Mutations in an antibody Fv against a TIGR02266 family protein

The target was a TIGR02266 family protein from Cystobacterineae.

Target sequence: MDGNRRHKRIPSRLRCWCEGDNVTFYARVGDLSEGGLFLRTSTPLARGSRTLVRLHGEDRHELRAEATVIWARSEESSAAQGGEQAGPPGMGLQFAELAPPALEHLRRILAQEQRGTGALD

Starting Fv, with VH and VL each numbered sequentially: VH: EVQLVQSGAEVKKPGASVKVSCKASGYTFTDYGIHWVRQAPGQGLEWIGYINPYKGATTYRRKFQGRVTMTADTSTSTVYMELSSLRSEDTAVYYCARIIDDYSPLPYFEYWGQGTLVTVSS VL: DVQVTQSPSSLSASVGDRVTITCRSSQSLQDVDGDNFLSWYLHKPGKAPQLLIYEASTRASGVPDRFSGSGSGTDFTLTISSLQPEDFATYYCQQSPYNPFTFGQGTKVEIK

Predicted starting complex, target first:
């Protein structure tokens, strides 16, 4: 049992819209879970920024979910920084508490991505 | 075939409102958003906003926020754009548009209405 | 807002000429996978715009082979390899990855 992990993260090839206070842009999802996502972008928003994520799975209906930037890795800091997490530029987003219809929609998207990645759990 | 058919030309006075309709056919209406783009005389194309008819979610360009309202009627497959507090600079041809068939949330506008001329004159 | 700027603003050309129009974006339109989110439109007075090219280089359905798009990042080109009578129009580029979606100021292609 994974006692420290609340939600399994799944690799994703989806793209989504990210709406911040002063910018709205289209970006690639790196991974996705029931609790949040990693968004690949060379221009991440600052930690603590509130966002609206507009996410599409295989169906044509858009999931709209509020989220907060909990960490950011800029293009400058993605080079070999001290500490463990060198990696591509982007930001980690934590979803706000989702209403039941939105959470059900997110679960459908996750199931679609699980099948597309070949994960056979 | 996908078609977008708009309501006819309108002449309005400053301060009035206009409501332009866009009736969609040839596809599942709730599967695609409808965008609005205008062109004022001698000017380029200007995106106004869009509506997702599935749940009625809207996004408006900041300069139109507070003056534009978009609604959708799924029973008639029709989108409406209402622009209030009209000014002479709102004189333009207004187009509704839908993205390419290859489903994508990116706005590549393949299907366009015929355009609706809105003239604002005192 | 992301601006896209076209060059030239107008040009005169003859049937059969090769025509090149450029579009420059204030922000990169290329994503982390190398895809470029720029489109080109043809627009004639009294008609709706017509999509020619999307994703920088993909021709829309029914668009003749003489139209081609190229470029990446911030610099893009529309090429008409042999201008036809129906190609005299105004051409617009449009960036897609940033809201608000913005169009270039247009390039008018006129008969010489």
């Amino acid at each position: 049992m994974d006692g420290n992990r609340r939600h399994k993260r799944i690799p994703s090839r989806l793209r989504c819209w990210c709406e911040g206070d002063n910018v709205t842009f289209y970006a690639r999802v790196g991974d996705l879970s029931e609790g949040g996502l990693f968004l690949r972008t060379s221009t991440p928003l600052a930690r603590g920024s509130r966002t609206l994520v507009r996410l599409h799975g295989e169906d044509r209906h858009e999931l709209r979910a509020e989220a907060t930037v909990i960490w950011a890795r800029s293009e400058e800091s993605s080079a070999a920084q001290g500490g463990e997490q060198a990696g591509p530029p982007g930001m980690g987003l934590q979803f706000a508490e989702l209403a039941p219809p939105a959470l059900e929609h997110l679960r459908r998207i996750l199931a679609q991505e699980q099948r597309g990645t070949g994960a056979l759990d | 075939e996908v078609q977008l058919v708009q309501s006819g030309a309108e002449v309005k006075k400053p301060g009035a409102s206009v409501k332009v309709s866009c009736k969609a056919s040839g596809y599942t209406f709730t599967d695609y958003g409808i965008h609005w783009v205008r062109q004022a005389p001698g000017q380029g194309l200007e995106w106004i906003g869009y509506i997702n008819p599935y749940k009625g979610a809207t996004t408006y360009r900041r300069k139109f926020q507070g003056r534009v309202t978009m609604t959708a009627d799924t029973s008639t497959s029709t989108v409406y754009m209402e622009l209030s507090s009209l000014r002479s600079e709102d004189t333009a041809v207004y187009y509704c548009a839908r993205i390419i068939d290859d489903y994508s949330p990116l706005p590549y506008f393949e299907y366009w209405g015929q355009g609706t001329l809105v003239t604002v004159s005192s | 807002d992301v601006q896209v700027t076209q060059s030239p603003s107008s040009l005169s050309a003859s049937v059969g000429d090769r025509v090149t129009i450029t579009c420059r974006s204030s922000q990169s339109l290329q994503d982390v996978d190398g895809d470029n989110f720029l489109s080109w439109y043809l627009h004639k007075p009294g008609k709706a715009p017509q999509l020619l090219i999307y994703e920088a280089s993909t021709r829309a359905s029914g668009v003749p082979d003489r139209f081609s798009g190229s470029g990446s990042g911030t610099d893009f080109t529309l090429t008409i390899s042999s201008l036809q009578p129906e190609d005299f129009a105004t051409y617009y580029c449009q960036q897609s990855p940033y809201n608000p979606f913005t169009f270039g100021q247009g390039t008018k292609v006129e008969i010489k």

Binding was never measured; every structure and outcome below was a computational prediction.

Mutant 1. Modeling suggested that, upon mutation of VL Asn99 to Glu, the Fv gained affinity for the target. Asn had rested against target Thr24, with a hydrogen bond between their backbones. Glu kept both interactions, reached target Trp17 and formed a salt bridge with target Arg54. The longer, negatively charged side chain probably explained the gain, which came even though VL Asp31 and Asp33 lost their salt bridges to target Arg15. This mutation was carried forward.

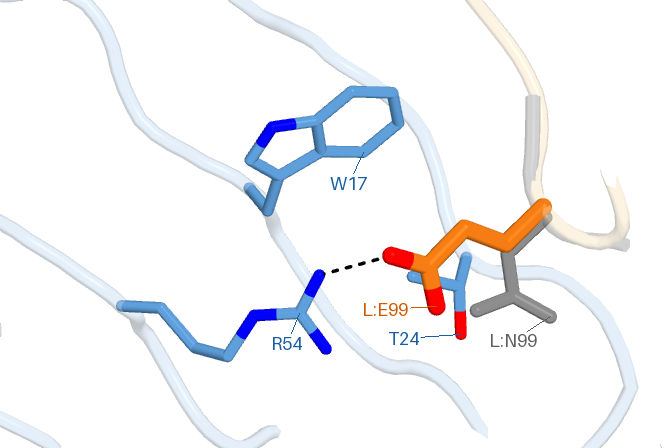
VL Asn99 to Glu, with the old side chain in gray, the new one in orange, and target Trp17, Thr24 and Arg54 in blue. Dashes in these pictures mark polar contacts in a single prediction; the discussion ignores those that don't recur across predictions.

Mutant 2. Applied to the best design so far, VH Tyr32 to His and VH Leu106 to Tyr were predicted to disfavor binding strongly. VH Tyr32 had lain against target Arg60, and VH Leu106 against target Trp17 and Tyr26. The mutant could not be placed reliably on the target, so its contacts could not be interpreted, and neither mutation could be blamed alone. Both were dropped.

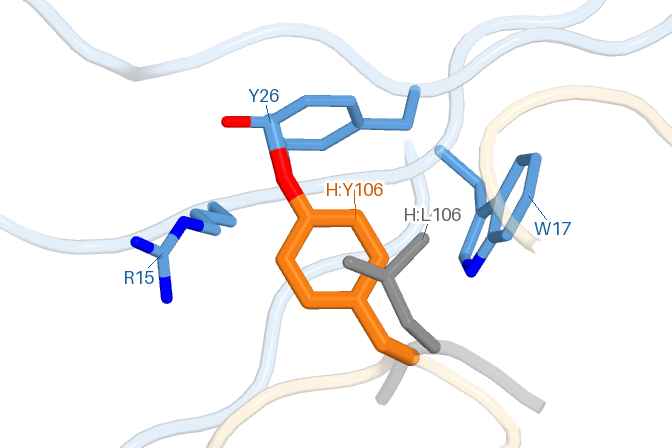
VH Leu106 to Tyr, with target Arg15, Trp17 and Tyr26.

Mutant 3. With VH Tyr54 to Gly and VL Tyr98 to Phe in place, predicted binding was weaker than for the best design so far. Gly, having no side chain, gave up the packing against target His61. Phe, which lacks the hydroxyl of Tyr, stayed against target Phe25 but lost target Val23. Either loss could have mattered, and neither mutation was kept.

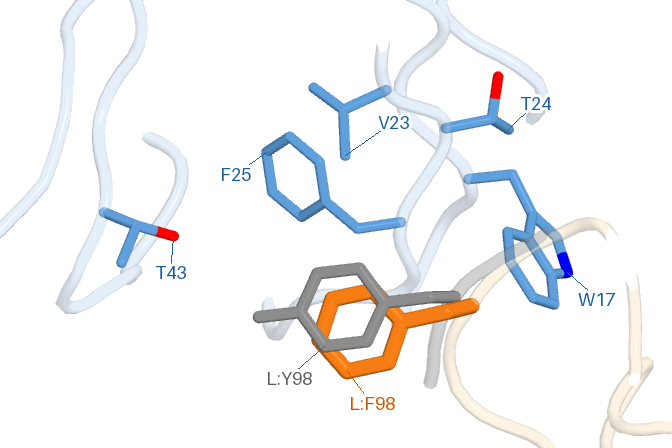
VL Tyr98 to Phe, with target Trp17, Val23, Thr24, Phe25 and Thr43.

Mutant 4. After mutation of VH Leu106 to Phe, computed binding was far worse than that of the best design so far. Both side chains lay against target Trp17 and Tyr26, so the contacts did not explain the drop. A rigid ring may have fitted this spot less well than branched Leu, which would also agree with mutant 2. Leu was retained.

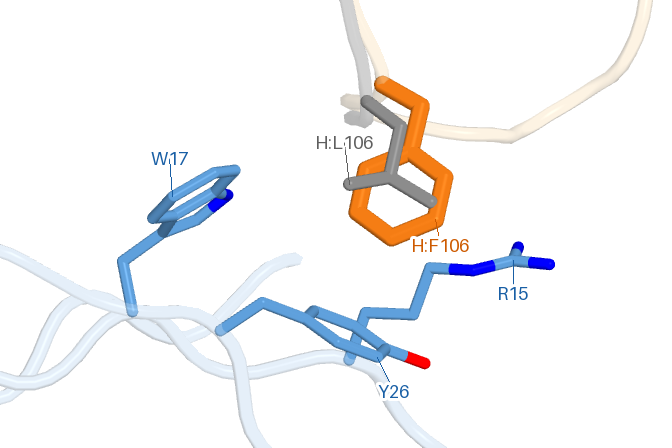
VH Leu106 to Phe, with target Arg15, Trp17 and Tyr26.

Mutant 5. Carrying VH Thr59 to Arg and VL Val32 to Ala, the Fv was expected to bind much worse. Thr had only grazed target Arg54 and Arg64. The new Arg formed a salt bridge with target Glu19 and a hydrogen bond to target Thr24, but brought positive charge close to target Arg54. Val had covered target Arg40, Thr41 and Ser42, whereas Ala reached only Arg40. Repulsion, lost packing or both may have outweighed the new bonds, and the pair was discarded.

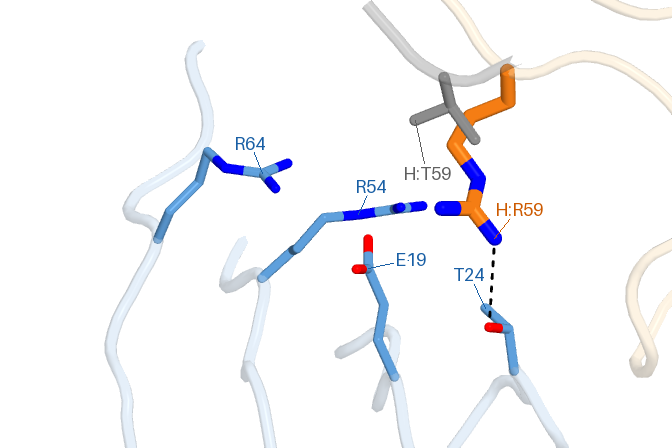
VH Thr59 to Arg, with target Glu19, Thr24, Arg54 and Arg64.

Mutant 6. Modeling suggested that, upon mutation of VH Tyr54 to Gln and VH Leu106 to Val, the Fv lost affinity. Gln still met target His61, while the shorter Val kept target Tyr26 but lost target Trp17. Val may have been too small to span both rings, although its effect was not separated from that of Gln. Neither was kept.

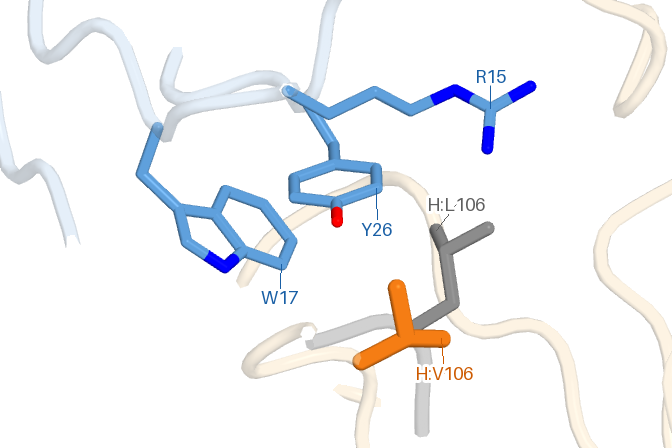
VH Leu106 to Val, with target Arg15, Trp17 and Tyr26.

Mutant 7. Applied alone to the best design so far, VH Tyr54 to Gly was predicted to disfavor binding. As in mutant 3, steady contact with target His61 disappeared, and target Arg15 traded VH Ser104 and Pro105 for salt bridges with VL aspartates. Removing this ring was thus enough to do harm without any change at VL Tyr98. VH Tyr54 stayed.

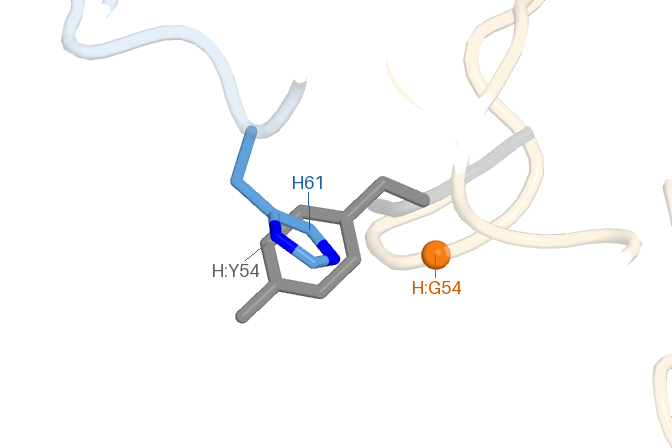
VH Tyr54 to Gly, with target His61.

Mutant 8. With VH Asp31 to Val and VL Phe37 to Ile in place, modeled binding was weaker than for the best design so far. Asp had only skimmed target Asp59, Arg60 and His61, whereas Val settled against Arg60. Ile, like Phe, touched target Tyr26. These contacts offered no clear cause, though losing a negative charge near an arginine, or a ring beside a tyrosine, could have been costly. Both mutations were dropped.

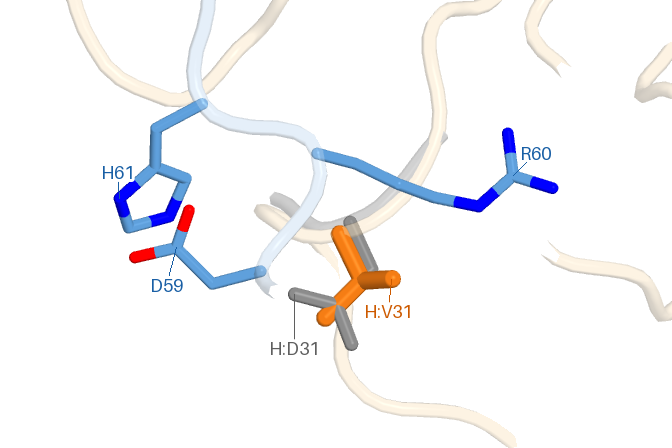
VH Asp31 to Val, with target Asp59, Arg60 and His61.

Mutant 9. After VH Tyr54 to Glu and VL Val32 to Ala, predicted binding was far worse than that of the best design so far. Glu scarcely reached target His61, and Ala again lost target Thr41 and Ser42. The large drops here and in mutant 5 cast suspicion on the shared Ala, but it was never tested alone. The pair was set aside.

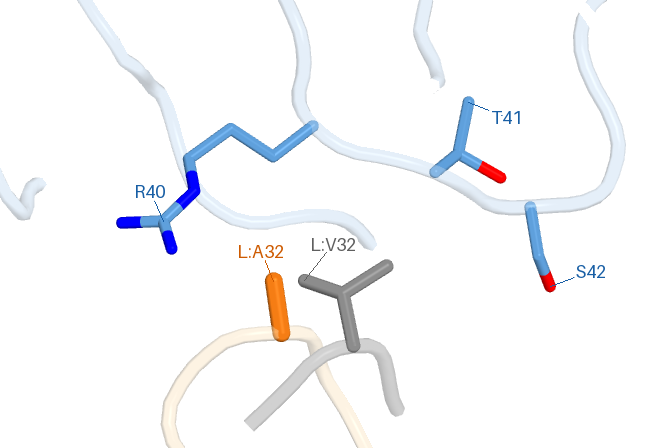
VL Val32 to Ala, with target Arg40, Thr41 and Ser42.

Mutant 10. Carrying VH Tyr54 to Val, the Fv was expected to bind less well. Val still touched target His61, but a small branched group probably replaced the broad face of a ring poorly. VL Glu99 also ended up near the like charge of target Glu19, a possible further cost. Val was not kept.

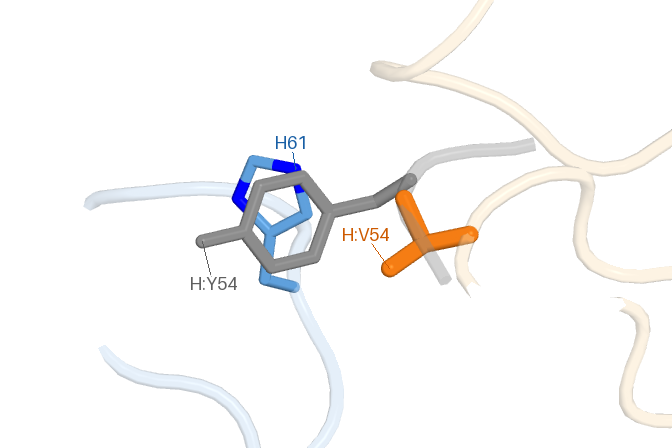
VH Tyr54 to Val, with target His61.

Mutant 11. Modeling suggested that, upon mutation of VH Tyr54 to Ser, the Fv lost affinity. Ser made only glancing contact with target His61, and elsewhere VL Asp31 lost its salt bridge to target Arg28. A hydroxyl on a short side chain seemed no substitute for Tyr, which was retained.

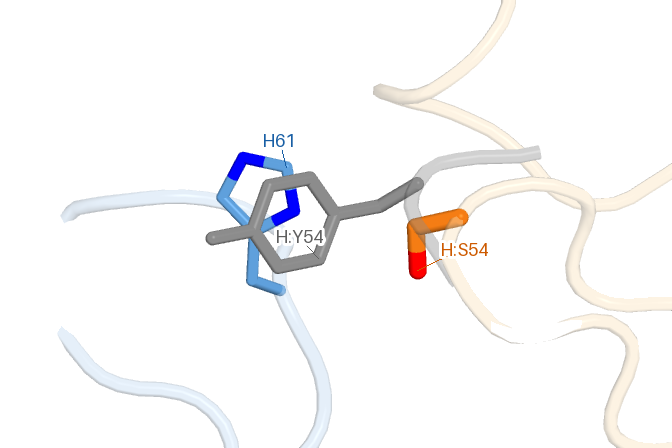
VH Tyr54 to Ser, with target His61.

Mutant 12. Applied to the best design so far, VH Tyr50 to Trp was predicted to disfavor binding. Tyr had lightly touched target Arg54, Glu62 and Arg64, while Trp brushed only Glu62. Such faint contacts explained little, although the bulkier ring may have disturbed neighboring loops, since VH Ser104 lost its hold on target Arg15. The mutation was dropped.

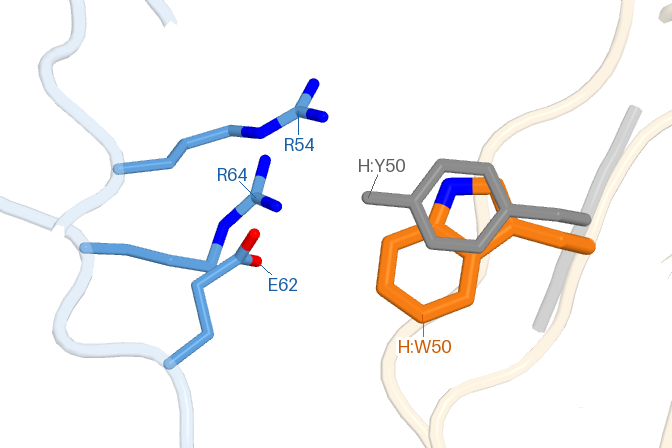
VH Tyr50 to Trp, with target Arg54, Glu62 and Arg64.

Mutant 13. With VH Tyr54 to Leu in place, computed binding was weaker than for the best design so far. Leu preserved the contact with target His61, as Val and Gln had, so touching that residue was apparently not enough. A preference for an aromatic ring against the histidine would fit every replacement tried here. Tyr again stayed.

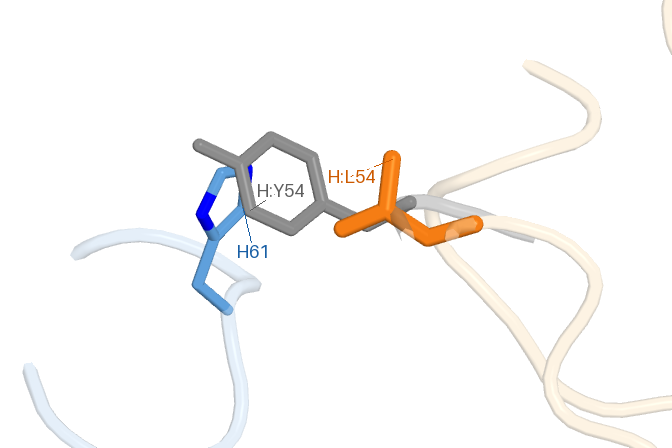
VH Tyr54 to Leu, with target His61.

Mutant 14. After VH Gly33 to Tyr and VL Pro97 to Met, predicted binding was better than that of the best design so far. Gly had made no lasting contact, whereas Tyr lay against target His56 and hydrogen-bonded to it. Met simply kept the main-chain hydrogen bond that Pro had made with target Tyr26. Filling unused space beside target His56 was the more visible explanation, but neither mutation was isolated. Both were carried forward.

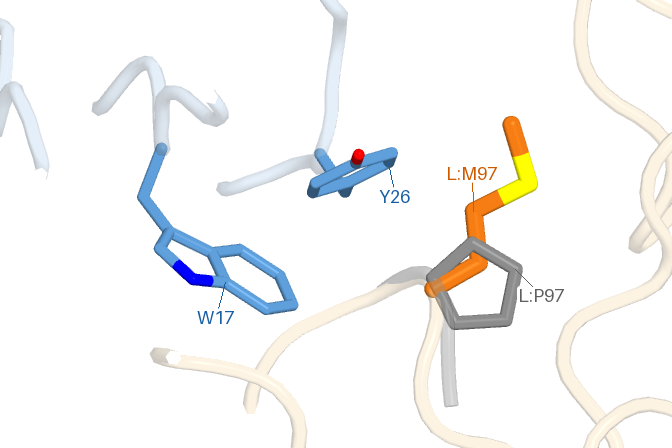
VL Pro97 to Met, with target Trp17 and Tyr26.

Mutant 15. With VH Ser104 to Pro added, the Fv was expected to bind better than the best design so far. Ser by then only brushed target Arg15, while Pro packed against target Leu14. Contacts with target Arg60 also shifted from VH Asn52 and Tyr54 to VH Tyr32 and Asp101. The nonpolar ring probably suited the leucine and may have stiffened the CDR-H3 loop. The mutation was kept.

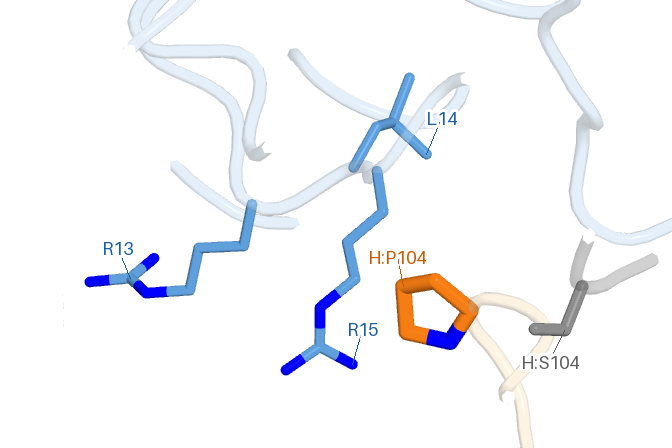
VH Ser104 to Pro, with the old Fv laid onto the new pose beside target Arg13, Leu14 and Arg15.

Mutant 16. Modeling suggested that, upon mutation of VL Asp33 to Leu, the Fv lost much of its affinity. Asp had formed salt bridges with target Arg28 and Arg40, which uncharged Leu cannot do. No reliable binding arrangement emerged for the mutant, so the loss of charge pairing remained an inferred cause. Asp was retained.

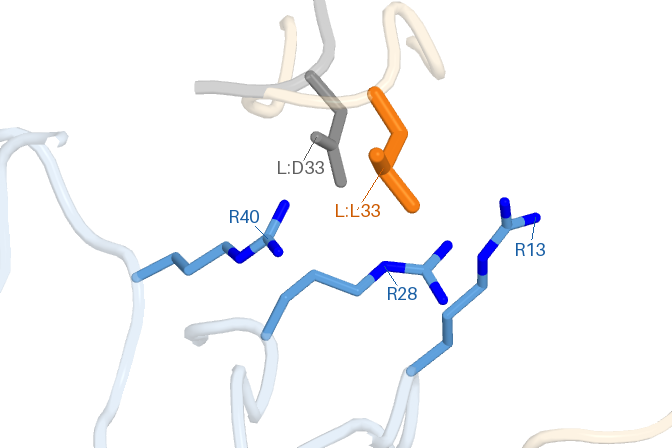
VL Asp33 to Leu, with target Arg13, Arg28 and Arg40.

The best design overall was mutant 15, which combined VH Gly33 to Tyr, VH Ser104 to Pro, VL Pro97 to Met and VL Asn99 to Glu. It was predicted to bind far better than the starting Fv, with a confidently modeled interface.

Final sequence: VH: EVQLVQSGAEVKKPGASVKVSCKASGYTFTDYYIHWVRQAPGQGLEWIGYINPYKGATTYRRKFQGRVTMTADTSTSTVYMELSSLRSEDTAVYYCARIIDDYPPLPYFEYWGQGTLVTVSS VL: DVQVTQSPSSLSASVGDRVTITCRSSQSLQDVDGDNFLSWYLHKPGKAPQLLIYEASTRASGVPDRFSGSGSGTDFTLTISSLQPEDFATYYCQQSMYEPFTFGQGTKVEIK

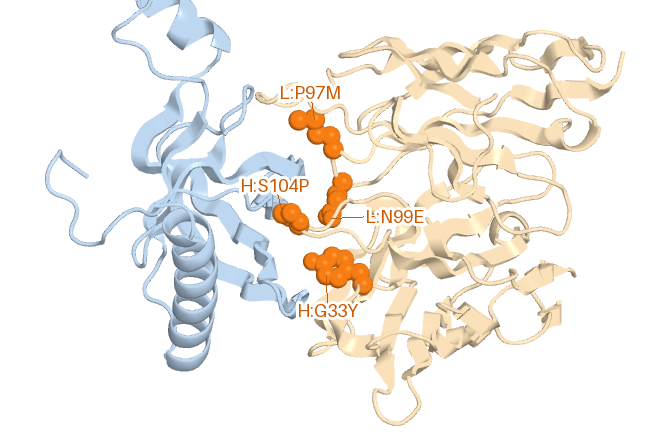
The whole final complex, with the target in pale blue, the Fv in pale orange and side chains that differ from the start as orange spheres.

Against this arginine-rich surface, the predictions favored acidic side chains: VL Glu99 for target Arg54, and VL Asp33 for target Arg28 and Arg40. VL Asp35 and Glu55, neither of them mutated, also paired with target Arg15. Backbone hydrogen bonds from VL positions 97 and 99 held the target strand at Tyr26 and Thr24.

Along the target stretch from His56 to Glu62, the favored design used aromatic residues: VH Tyr54 on His61, VH Tyr33 on His56 and Glu62, VH Tyr32 on Arg60, and the unmutated VH Tyr103 across much of the segment. Nonpolar packing came from VH Pro104 on target Leu14, VL Val32 on target Arg40 to Ser42, and VL Phe37, Tyr98 and Phe101 on target Tyr26, Phe25 and Trp17, respectively. The predictions also favored keeping Leu at VH 106, although VH Pro107 met its former partners in the final complex.

They argued against a ring at VH 106, a nonaromatic residue at VH 54, Trp at VH 50 and loss of the acid at VL 33. Less certainly, because the evidence came from paired mutations, they disfavored a positive charge at VH 59 and a smaller side chain at VL 32.